The binder, a nanobody, covers a surface of a bacterial DsrE family protein where strands, loops and helices meet, mixing hydrophobic side chains with charged ones. Nothing here was tested at the bench: the structures and all effects on binding are a model's predictions.

Target sequence: MGLAMGMVPGFAKTKRKKHWVVFEVNVAGPEAWQGILNNVENLQKAFGCENAEIEVGAHGKGLGLIEKSNEAMQERLKQISDAGVIFAACENTMRRMNVKKADLMPFAITVDSGVDEVVRKQEAGWSYIKAGS

Starting nanobody: QVKLEESGGGSVQAGGSLRLSCAASGHTYDYYSMGWFRQVPGKEREGVARILWNGASIWYADSVRDRFTISQDNAKNTVYLQMNSLKLEDTAIYYCTLRYIGGYLARDDRTVWGQGTQVTVSS

This is the structural model for those sequences.
């Protein structure tokens, strides 16, 4: 164990991201989804990928965005994920729609409730964007 | 508590190759990335490469793209950085990292850092 936390490897003490943004996606449709992804990419350009933490939470009708069957979006989503954006699926929606983790894009994570995730992140100080309206 | 065991650094002539290894233990959350940052003394740390827990997403800094390859052996919870065609400017301390994704909701970024390994490229 090191002598000082800021000088010891194993703990993050360097530059932290200045912007923390959660998108809520609860709508279906490729036009709406492309608009949401345009906004995500615009934020990355505006803030710089190294300065922004972005999560896209999909629930309700929005779950389709990150399902493997959404072949039209696969490449774009992968590029956005490679750039560091987190895609999260709501487990409550998955249960209602009988969607398994294996049915999601492989870079997606799951969270127990998409609505709870958005609430908890807002309470922790993340900026919130409702997408698809 | 997460521990990172790094190896593989050293000295090499320009144009040569080195392979860094990093084994993780003690993490229990399923969603994370592993990768490397590097630091030249007096400069900011910069990201080099990153791979998701299941290999589904990989990122490289532009300065190393096509020369470095990150890979993983999930059976051993280990990542590797194959560094080919090394240049003088690749000389740095390379830090293995593990970063949790999603699981905690605080804005603080929780990245576990290795102790660092020196890579020295000479002409």
């Amino acid at each position: 164990m090191g002598l000082a936390m800021g000088m010891v490897p194993g703990f993050a003490k360097t530059k932290r991201k200045k912007h923390w943004v959660v998108f809520e996606v609860n709508v279906a449709g490729p036009e709406a989804w492309q608009g949401i992804l345009n906004n995500v990419e615009n934020l990355q350009k505006a803030f710089g990928c190294e300065n922004a933490e972005i999560e896209v939470g999909a629930h309700g009708k929005g779950l389709g965005l990150i399902e493997k069957s959404n072949e039209a979006m696969q490449e774009r989503l992968k590029q956005i994920s490679d750039a560091g954006v987190i895609f999260a699926a709501c487990e409550n929606t998955m249960r209602r729609m009988n969607v398994k983790k294996a049915d999601l894009m492989p870079f997606a994570i799951t969270v127990d409730s998409g609505v709870d995730e958005v609430v908890r992140k807002q309470e922790a100080g993340w900026s919130y964007i409702k997408a698809g309206s | 508590q997460v521990k990172l065991e790094e190896s593989g650094g050293g000295s090499v002539q320009a144009g040569g190759s080195l392979r860094l290894s990093c084994a993780a233990s003690g993490h229990t959350y399923d969603y994370y990335s592993m990768g490397w940052f590097r630091q030249v003394p007096g400069k900011e740390r910069e990201g080099v490469a990153r791979i998701l827990w299941n290999g589904a997403s990989i990122w490289y800094a532009d300065s190393v793209r096509d020369r470095f390859t990150i890979s993983q052996d999930n059976a051993k919870n280990t990542v590797y950085l194959q560094m080919n065609s090394l240049k003088l400017e690749d000389t740095a301390i390379y830090y293995c990292t593990l970063r949790y994704i999603g699981g905690y909701l605080a804005r603080d970024d929780r990245t576990v850092w290795g102790q660092g390994t020196q890579v020295t490229v000479s002409s």

Numbering runs sequentially along each chain, not by an antibody scheme. At the outset, CDR1 lies against target K101, I109 and T110, CDR2 spans target D82 and F107, and CDR3 reaches target W20, E53, I86 and W126.

## Step 1: I58L/W59Y/R107F

I58L/W59Y/R107F is predicted to bind far worse than the start. In CDR2, the I58 backbone hydrogen-bonds to target D82 and W59 leans on it, while R107 of CDR3 lies across target W20, G125 and W126. The variant cannot be placed reliably, so its contacts offer no explanation.

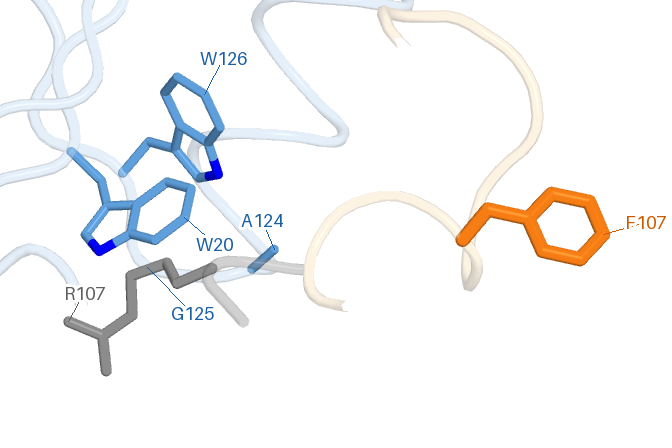
R107F overlaid on the earlier pose, with the old side chain gray, the new one orange and target W20, A124, G125 and W126 blue. In every panel, a dashed line is a polar contact in that particular model; the discussion ignores those that don't recur across predictions.

## Step 2: S57G/R99G/G102T

S57G/R99G/G102T comes out far behind in the prediction. The glycines remove S57's hydrogen bonds to target S81 and D82, and R99's salt bridge to target E53. T102 reaches target V111 and binder R50 takes over the bridge, but CDR2 loses contacts with target P106 and F107. The gains apparently fall short of the losses.

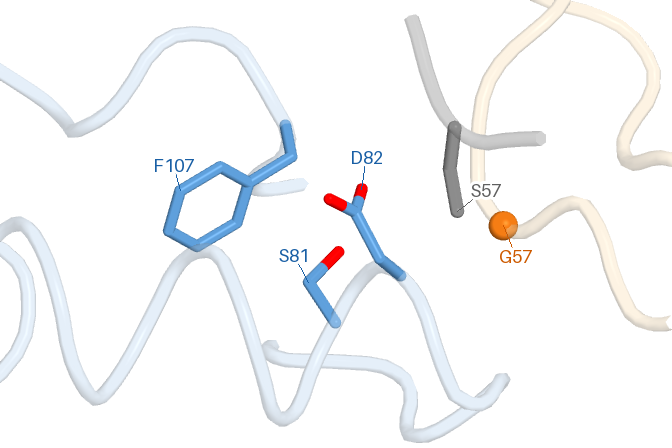
S57G beside target S81, D82 and F107.

## Step 3: R50Y/N54D/R99Q

R50Y/N54D/R99Q underperforms heavily in silico. Binder R50 and N54 normally hydrogen-bond to the target backbone at D82 and P106. No dependable pose emerges, but aspartate's side chain cannot donate such a bond, and glutamine cannot reproduce R99's salt bridge.

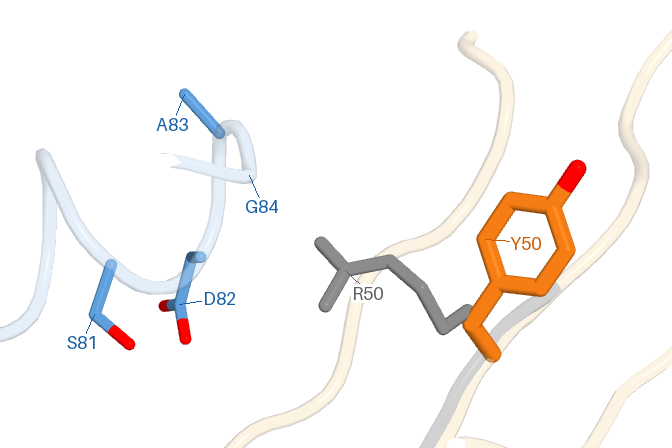
R50Y overlaid on the earlier pose, near target S81 through G84.

## Step 4: S57N/I101F/R107Y

With S57N/I101F/R107Y, the nanobody is much less likely to bind, by the model. Larger side chains might crowd target S81 and D82, where S57 sits, or target I86, where I101 rests. The placement is too uncertain to tell.

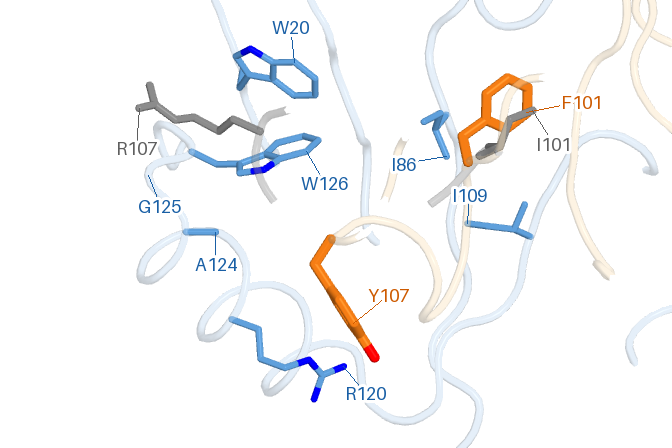
R107Y and I101F overlaid on the earlier pose, near target W20, I86, I109 and W126.

## Step 5: Y31D/R107V

Y31D/R107V is expected to hurt greatly. Y31 in CDR1 lies against target K101 and I109 and hydrogen-bonds to target T110; aspartate keeps only the I109 contact. V107 still meets target W20 and W126 as the binder moves, which makes the lost tyrosine the likelier cause, though neither change is isolated.

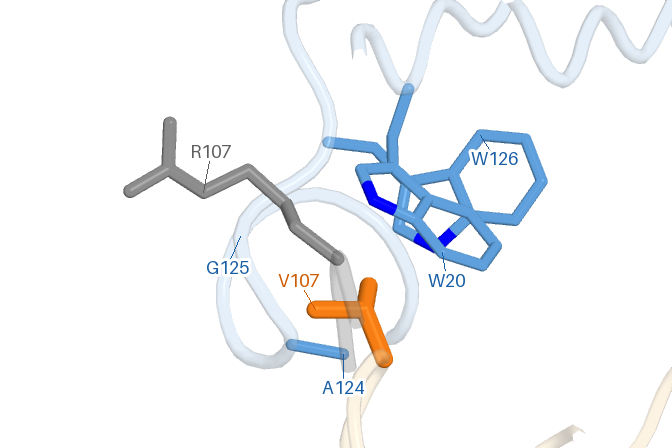
R107V among target W20, A124, G125 and W126.

## Step 6: Y31N/R107V/T111V

The prediction puts Y31N/R107V/T111V far behind. Binder T111 has no lasting contact to lose, whereas Y31 and R107 both lie on the target. Shortening them may sacrifice buried surface, but no trustworthy pose confirms this.

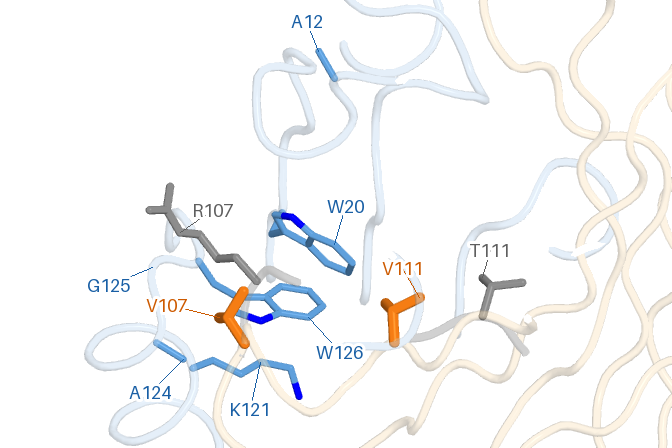
R107V and T111V with target A12, W20, K121 and W126.

## Step 7: N54L/S57H/A106L

N54L/S57H/A106L is predicted to bind much worse. Leucine cannot make N54's hydrogen bond to target P106, and histidine may be too bulky beside target S81 and D82. Binder A106 only grazes the target to begin with. The new contacts are unresolved.

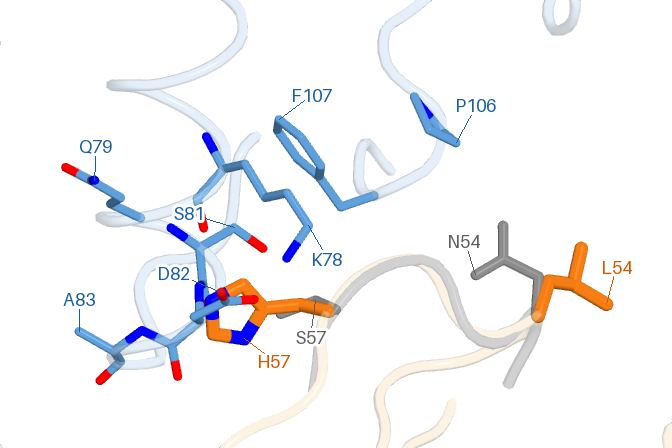
S57H and N54L overlaid on the earlier pose, near target S81, D82, P106 and F107.

## Step 8: Y31W/Y104E

Y31W/Y104E underperforms in silico. W31 still covers target K101 and I109 but loses the hydrogen bonds to target T110, suggesting that a ring alone is insufficient. Neither residue at binder position 104 holds a contact here, and binder R107 slides off target W20 and G125.

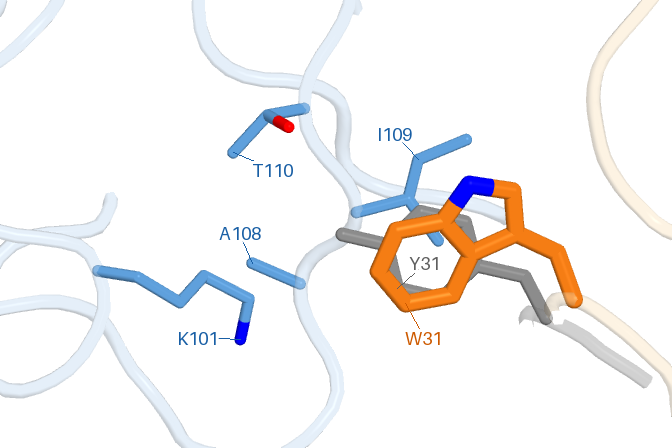
Y31W beside target K101, A108, I109 and T110.

## Step 9: Y31W/W53Y/D109W

By the model, Y31W/W53Y/D109W is less likely to bind. W31 again lacks the bonds to target T110, and Y53 gives up W53's hold on target I109. W109 extends from target W20 to E53, I86 and W126, seemingly without compensating. The start remains the working design.

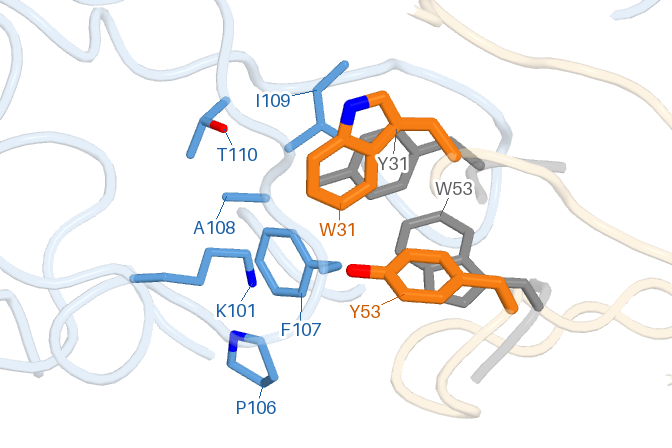
Y31W and W53Y near target K101, A108, I109 and T110.

## Step 10: I101L/T111Y

I101L/T111Y comes out ahead in the prediction and becomes the working design. L101 keeps the contact with target I86 and adds target I109, joining these hydrophobic strand residues. Y111 reaches target E53, which threonine did not, resting against it and forming a hydrogen bond. As the binder resettles, its R50 and R99 bond to the target backbone at A83 and G84. Either change, or both, could account for the gain.

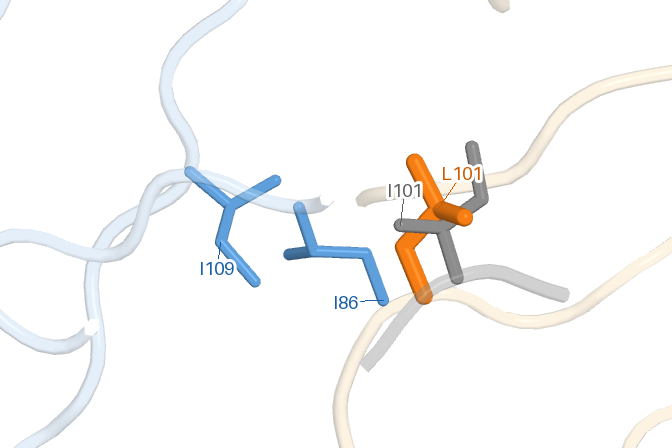
I101L with target I86 and I109.

## Step 11: Y31D/R107V/R110L

Y31D/R107V/R110L is predicted to bind worse than the new working design. D31 gains a salt bridge to target K101 but forfeits the hydrogen bonds to target T110. V107 bonds backbone to backbone with target A124, and L110 meets target W20 and W126 while removing a positive charge near target K121. Those CDR3 contacts look reasonable, so suspicion falls on Y31D.

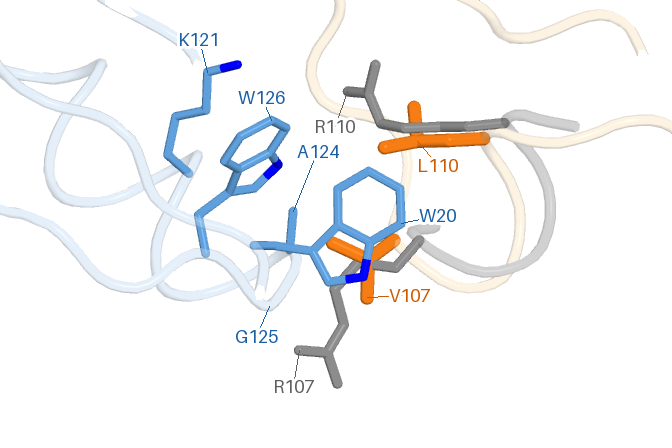
R107V and R110L near target W20, K121, A124 and W126.

## Step 12: R110L/Y111D

R110L/Y111D is expected to hurt. L110 touches target W20 where arginine touched target W126, and D111 loses the tyrosine's grip on target E53. A short acidic side chain is probably a poor partner for that glutamate.

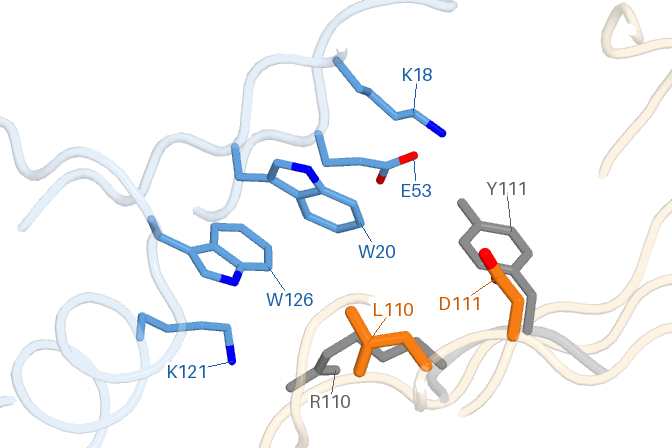
R110L and Y111D near target W20, E53, K121 and W126.

## Step 13: A106P/R107V/R110L

A106P/R107V/R110L outperforms the working design in silico, and all three changes carry forward. V107 stays on target W20, G125 and W126, trading arginine's hydrogen bond to target G125 for a backbone bond to target A124. L110 settles on target W20, plausibly relieving repulsion from target K121. P106 merely brushes target A124 but may stiffen the loop.

Step 11 contained the same valine and leucine, so the difference lies in keeping Y31, adding P106, or both.

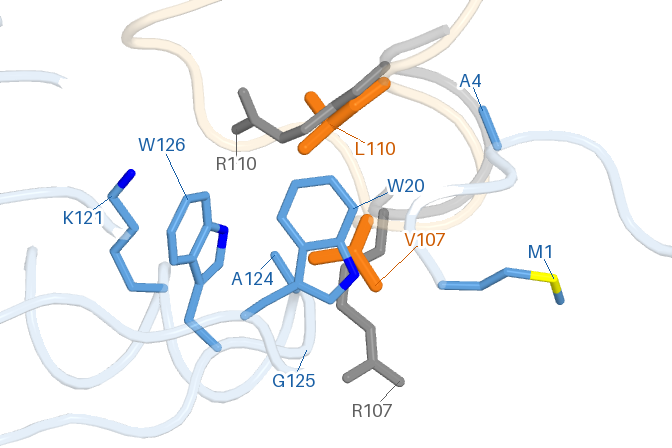
R107V and R110L with target W20, K121, A124, G125 and W126.

## Step 14: S57Y/D109F

S57Y/D109F falls far behind in the prediction. S57 now hydrogen-bonds to both backbone and side chains of target S81 and D82, while binder D109 has no persistent partner. Tyrosine probably overfills the serine's niche, although the variant has no reliable placement to show it.

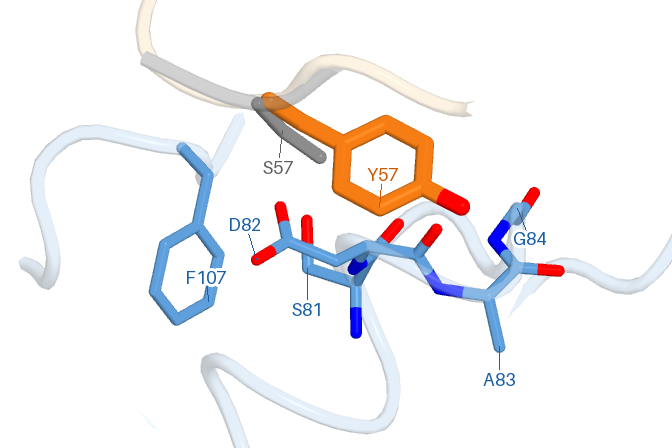
S57Y overlaid on the earlier pose, near target S81, D82 and F107.

## Step 15: R50N/L101P/Y104I

The model finds R50N/L101P/Y104I far less likely to bind. In the working design, R50 forms a salt bridge with target E53, and L101 covers target I86 and I109. Y104 now lies along target E117, R120 and K121, bonding to the backbone of target D112. All are put at risk, and without a credible pose the blame cannot be divided.

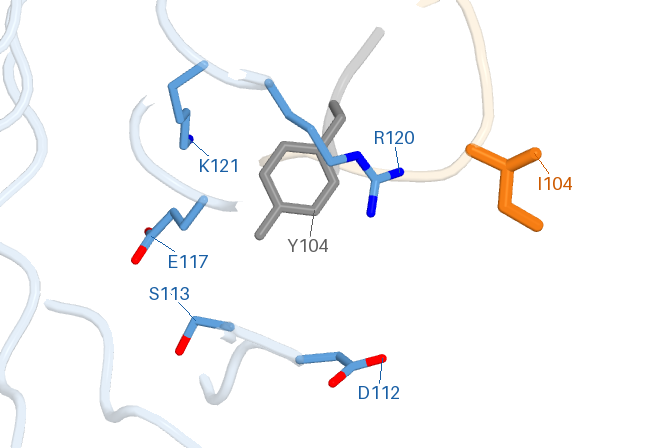
Y104I overlaid on the earlier pose, near target D112, E117, R120 and K121.

## Step 16: V107R/Y111T

V107R/Y111T, which restores two starting residues, underperforms in silico. R107 keeps valine's neighbours and hydrogen-bonds to the target backbone at A124 and G125, but T111 loses the tyrosine's contacts with target W20 and E53. That loss seems the likelier cause.

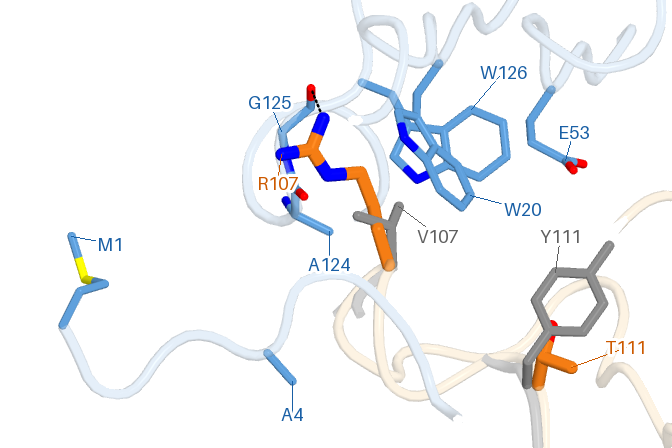
V107R and Y111T near target W20, E53, A124, G125 and W126.

## The resulting design

The best design comes from step 13, carries I101L/A106P/R107V/R110L/T111Y, and is predicted to bind far better than the start.

Final sequence: QVKLEESGGGSVQAGGSLRLSCAASGHTYDYYSMGWFRQVPGKEREGVARILWNGASIWYADSVRDRFTISQDNAKNTVYLQMNSLKLEDTAIYYCTLRYLGGYLPVDDLYVWGQGTQVTVSS

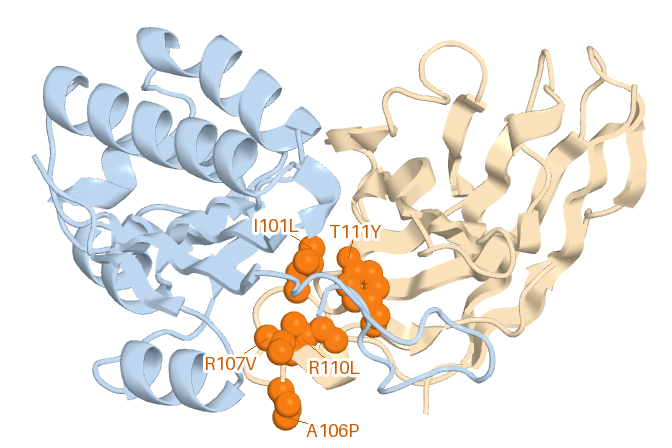
The whole final complex, with the target pale blue, the binder pale orange and side chains that differ from the start as orange spheres.

## What this target wants

Because changes came in groups, preferences at single positions are inferences. In CDR3, the predictions favor aliphatic side chains on the target's hydrophobic patches: L101 against target I86 and I109, and V107 and L110 around target W20, accompanied by P106. They favor meeting target E53 with positive charges from R50 and R99 and a hydrogen bond from Y111, and keeping Y104 along the target helix bearing R120.

Elsewhere they favor the starting residues: Y31, which offers both a ring and a hydrogen bond to target T110; a small polar S57 at target S81 and D82; N54 as a donor to target P106; and W53 and W59 against target I109 and D82. They disfavor designs that replace Y31, resize S57, remove the arginines facing target E53, or shorten Y111.